Side-chain choices for a minibinder against a resolvase helix-turn-helix domain

A helical surface that mixes nonpolar and charged side chains poses a chemical problem: a binder must cover the greasy parts while compensating any polar group it takes away from water. The helix-turn-helix domain of a Synechococcales resolvase presented such a surface to a 90-residue minibinder. Every structure and binding effect described here was computed, not measured.

Target sequence: MAKRAAVVDRVEEAHCMLSQGYSCTAVVAYLAQSKGVSRRTSQRTVQQGYALIREDIDQANIQRTDLVAQAIHLLMESARVGLKQNNPGAVVGAVAQLDKLCGLGVRK

Starting binder: SPSIPAMLIQVLIILLGLAREVFDEGKVSARKVKAVVKRFIKLGKTVERRAEAPKDIKEVKKLLKELRAFLKKVKKQEKIDNARNGGKNQ

Each candidate carried one substitution in the binder and was compared with the baseline, the best design up to that point.

1. The predicted change in binding for R39K was a decrease. Arg39, on binder helix 2, had lain against target Val92, Val95 and Ala96 and formed a salt bridge with Asp99. Lysine kept the charge, but the candidate could not be placed reliably, so the cause remained unclear.

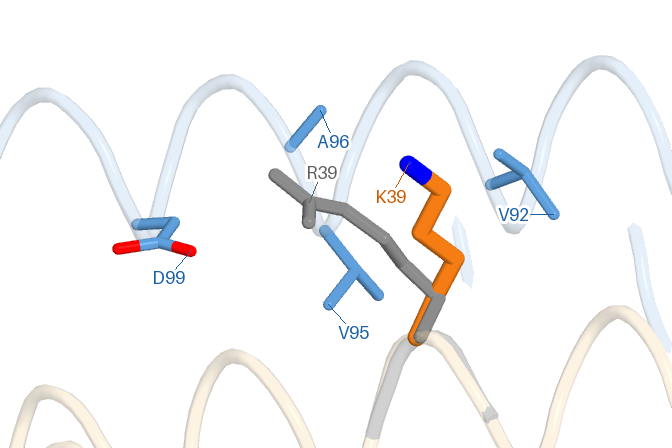
R39K is overlaid on the earlier pose, with the old side chain gray, the new one orange and target Val92, Val95, Ala96 and Asp99 blue. Throughout, dashed lines are the polar contacts of just the one model drawn; some don't hold up in repeat predictions, and the text doesn't count them.

2. With F40L, the binder was expected to be a looser partner. Phe40, on helix 2, had covered target Val91 and Val95. No dependable pose emerged, but leucine may have been too small to replace the ring.

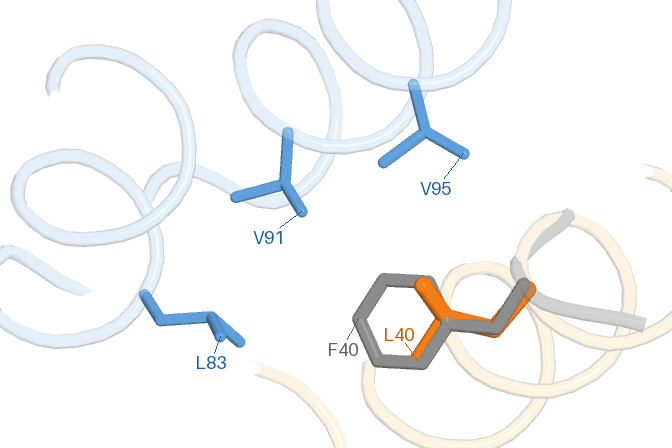
F40L is shown beside target Leu83, Val91 and Val95.

3. Introducing K32D left predicted affinity about unchanged, and lysine stayed. On helix 2, aspartate still touched target Pro88 but lost lysine's hydrogen bond to the target's loop residue Asn86. The backbone of binder Lys27 bonded to Asn86 instead, perhaps compensating.

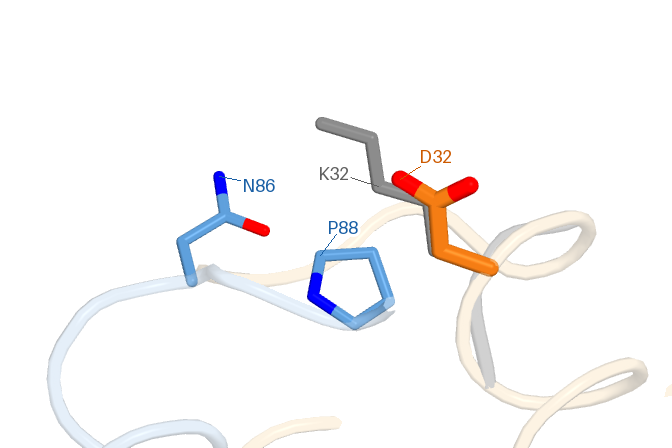
K32D is shown near target Asn86 and Pro88, with the old binder overlaid on the new pose.

4. For V36Y, computed binding decreased. Val36, on helix 2, had nestled against target Pro88 and Val91. Tyrosine's placement was uncertain, but its large ring plausibly overfilled a space suited to valine.

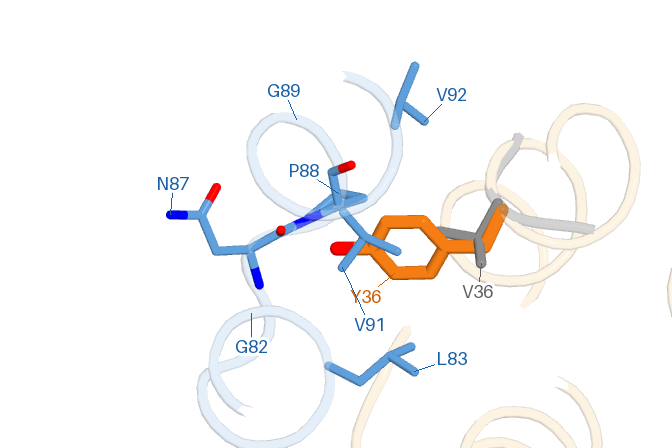
V36Y is overlaid on the earlier pose near target Leu83, Pro88, Val91 and Val92.

5. L18D made the binder a far tighter predicted partner and entered the baseline. Leu18, on helix 1, had rested against target Arg80, Leu83 and Lys84. Aspartate formed a salt bridge with Arg80, and a carboxylate probably suited this positive patch better than a hydrocarbon. New packing may also have helped: binder Ile14 met target Met76 and Arg80, and binder Val22 met target Leu83.

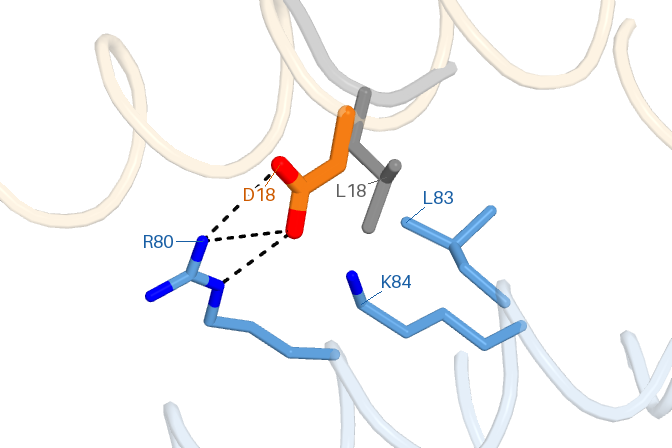
L18D is shown beside target Arg80, Leu83 and Lys84.

6. Introducing T46L sharply decreased predicted affinity. Thr46, on helix 2, had hydrogen-bonded to target Asp99 and touched Cys102. The candidate had no trustworthy pose, but leucine cannot donate that bond and may have crowded the carboxylate with nonpolar bulk.

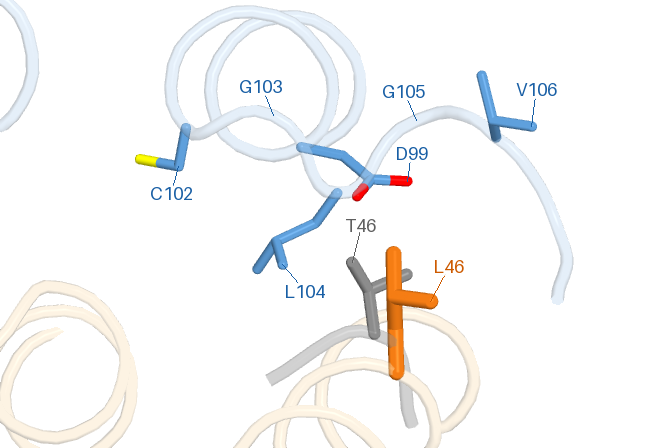
T46L is shown near target Asp99, Cys102 and Gly103.

7. For T46N, the computed change in binding was negligible, and threonine stayed. Asparagine hydrogen-bonded to the side chain and backbone of target Asp99 and still touched Cys102, while binder Arg39 added packing against Asp99. Together with leucine's result, this suggested that the position needed a compact hydrogen-bond donor.

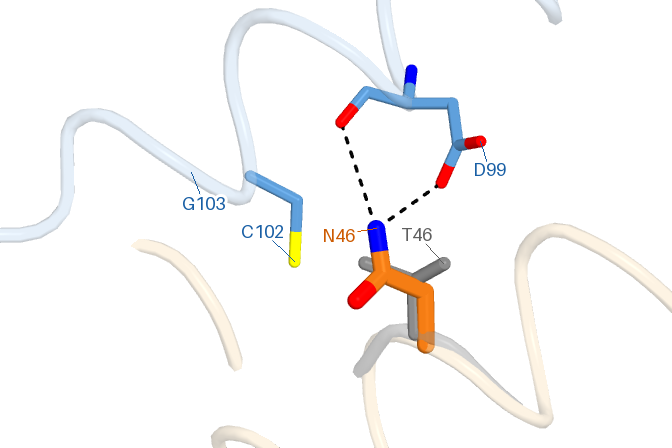
T46N is shown with target Asp99, Cys102 and Gly103.

8. With R50N, the binder was predicted to hold about as tightly, and arginine stayed. On helix 2, asparagine preserved the contact with target Cys102 and added Val106, while binder Arg39 again gained packing against target Asp99. A long, positive side chain appeared dispensable here.

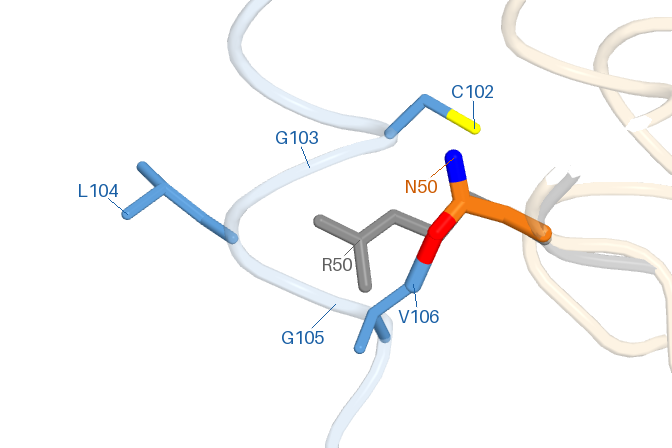
R50N is shown near target Cys102, Gly103 and Val106.

9. Introducing R39S increased predicted affinity, and it joined L18D in the baseline. Serine still touched target Val92 and Val95 but gave up Ala96 and the salt bridge to Asp99. Those losses did not explain the gain. Since lysine had also fared poorly, a long, charged side chain may have been costly to confine beside the valines.

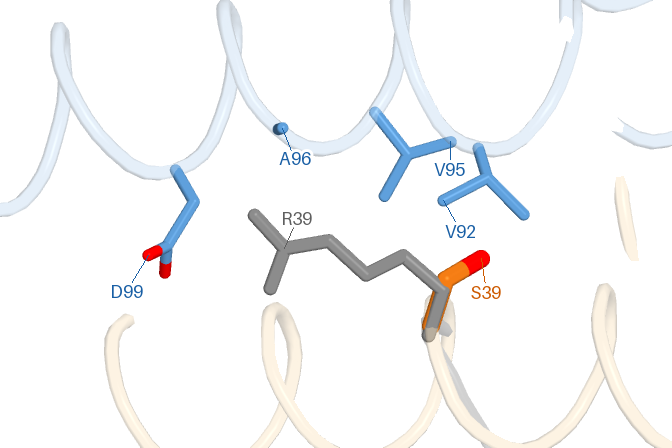
R39S is shown beside target Val92, Val95, Ala96 and Asp99.

10. The modelled effect of V11L on binding was a large decrease. Val11, on helix 1, had touched target Met76, and leucine reached Arg80 as well. The added contact did not account for the loss, though the longer side chain may have disturbed the fit between the helices.

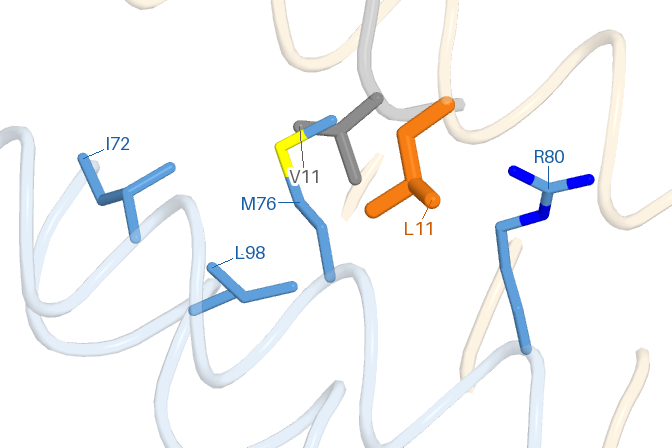
V11L is shown among target Ile72, Met76, Arg80 and Leu98.

11. M7Q gave an essentially unchanged partner in the prediction and was not kept. Met7, on helix 1, had lain against target Ala69 and Ile72, whereas glutamine touched only Ile72. Tolerance of a polar amide suggested that little depended on methionine's nonpolar character.

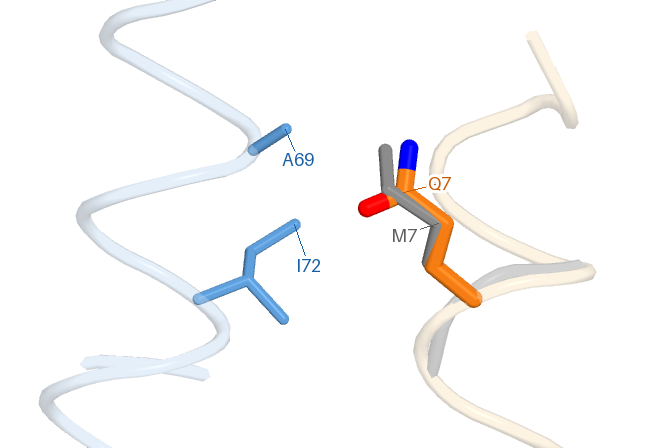
M7Q is shown beside target Ala69 and Ile72.

12. Introducing I14E lowered predicted affinity. On helix 1, glutamate traded isoleucine's packing against target Met76 and Arg80 for a salt bridge to Arg80. With binder Asp18 already paired to that arginine, more negative charge probably could not repay the lost nonpolar cover.

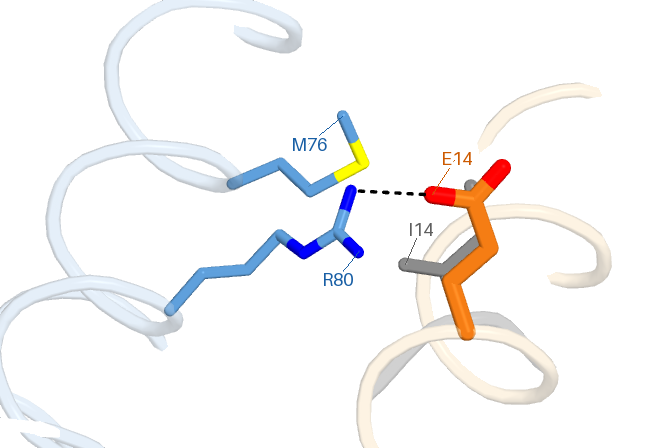
I14E is shown with target Met76 and Arg80.

13. For I4Y, computed binding hardly changed, and isoleucine stayed. On helix 1, tyrosine kept target Val68, left Cys102 and reached Ile72, Val106, Arg107 and Lys108. Binder Lys42 and Glu52 formed salt bridges with target Asp99 and Arg107, respectively, while binder Met7 lost target Ile72. The gains and losses apparently balanced.

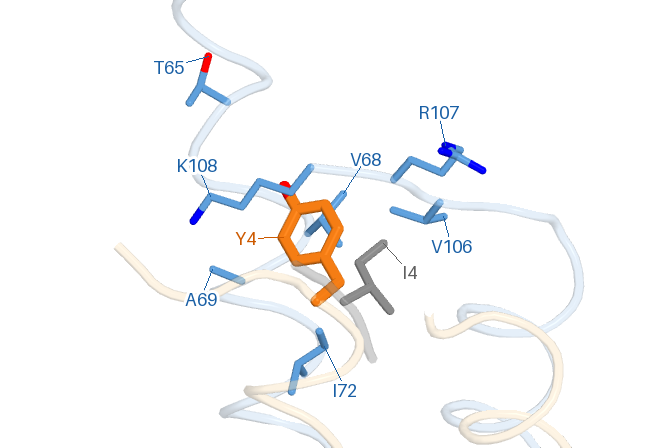
I4Y is shown near target Val68, Ile72, Val106, Arg107 and Lys108.

14. With D18E, the target was expected to find the binder a looser partner. Glutamate preserved the salt bridge to target Arg80 and also paired with Lys84, so the contacts offered no explanation. Its extra methylene may have worsened the geometry or made the side chain costlier to immobilize.

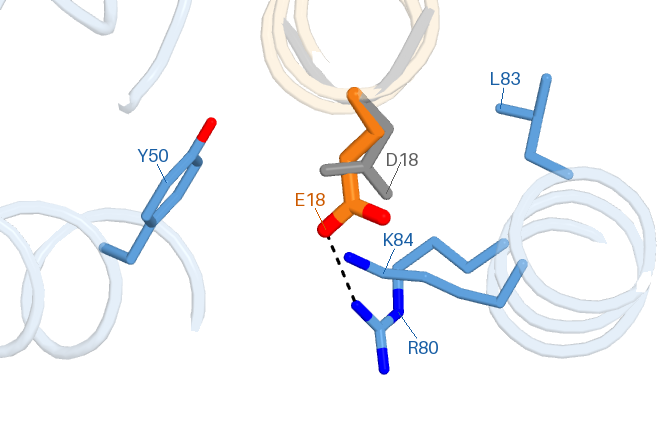
D18E is shown near target Arg80, Leu83 and Lys84, with the old binder overlaid on the new pose.

15. Introducing L43S greatly decreased predicted affinity. Leu43, on helix 2, had packed against target Val95, Leu98 and Asp99. Serine only grazed Val95 and Asp99, probably leaving a gap over nonpolar surface.

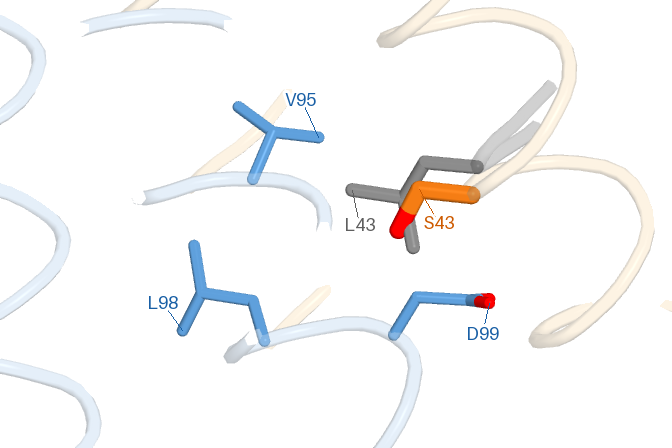
L43S is shown beside target Val95, Leu98 and Asp99.

16. The predicted change in binding for V36A was a decrease. In this baseline Val36 touched target Leu83, Pro88 and Val91, but alanine reached only Val91. Binder Lys32 also exchanged its hydrogen bond to target Asn86 for simple contact. With tyrosine likewise disfavored, the site seemed to suit an intermediate size.

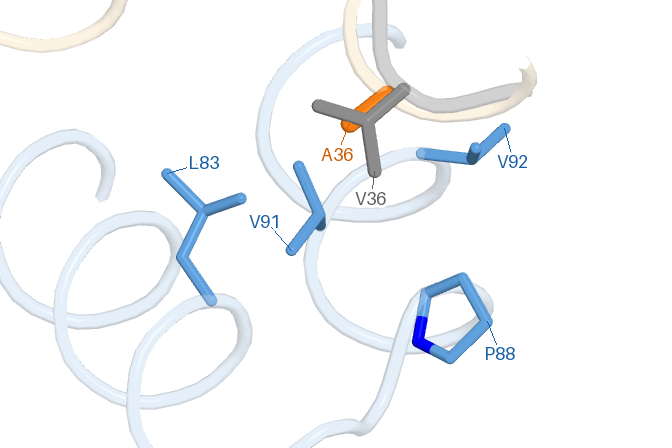
V36A is shown among target Leu83, Pro88, Val91 and Val92.

The best design was L18D/R39S, which ranked far above the start in predicted binding and had a confidently modelled interface.

Final binder: SPSIPAMLIQVLIILLGDAREVFDEGKVSARKVKAVVKSFIKLGKTVERRAEAPKDIKEVKKLLKELRAFLKKVKKQEKIDNARNGGKNQ

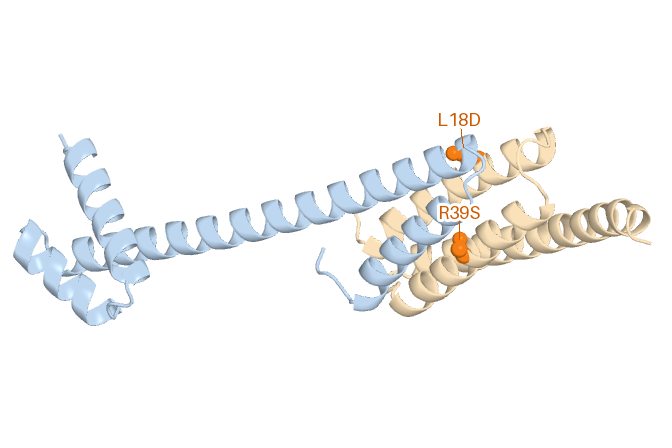
The final complex is shown with the target pale blue, the binder pale orange and the side chains changed by L18D/R39S as orange spheres.

The predictions favored nonpolar side chains of the appropriate size along both binding helices: Val11 and Ile14 against target Met76, and Val36, Phe40 and Leu43 across the target surface from Leu83 to Leu98. They also favored short polar partners for the target's charges, with aspartate at binder position 18 facing Arg80 and threonine or asparagine at 46 facing Asp99. Small, neutral serine was preferred at 39, while binder positions 4, 7, 32 and 50 tolerated the alternatives tried.

The heaviest predicted penalties came from leucine at binder position 11 or 46 and serine at 43. The predictions also argued against glutamate at 14 or 18, a much larger or smaller residue at 36, a long positive one at 39, and leucine in place of the ring at 40. On this target, fit appeared to matter more than extra salt bridges.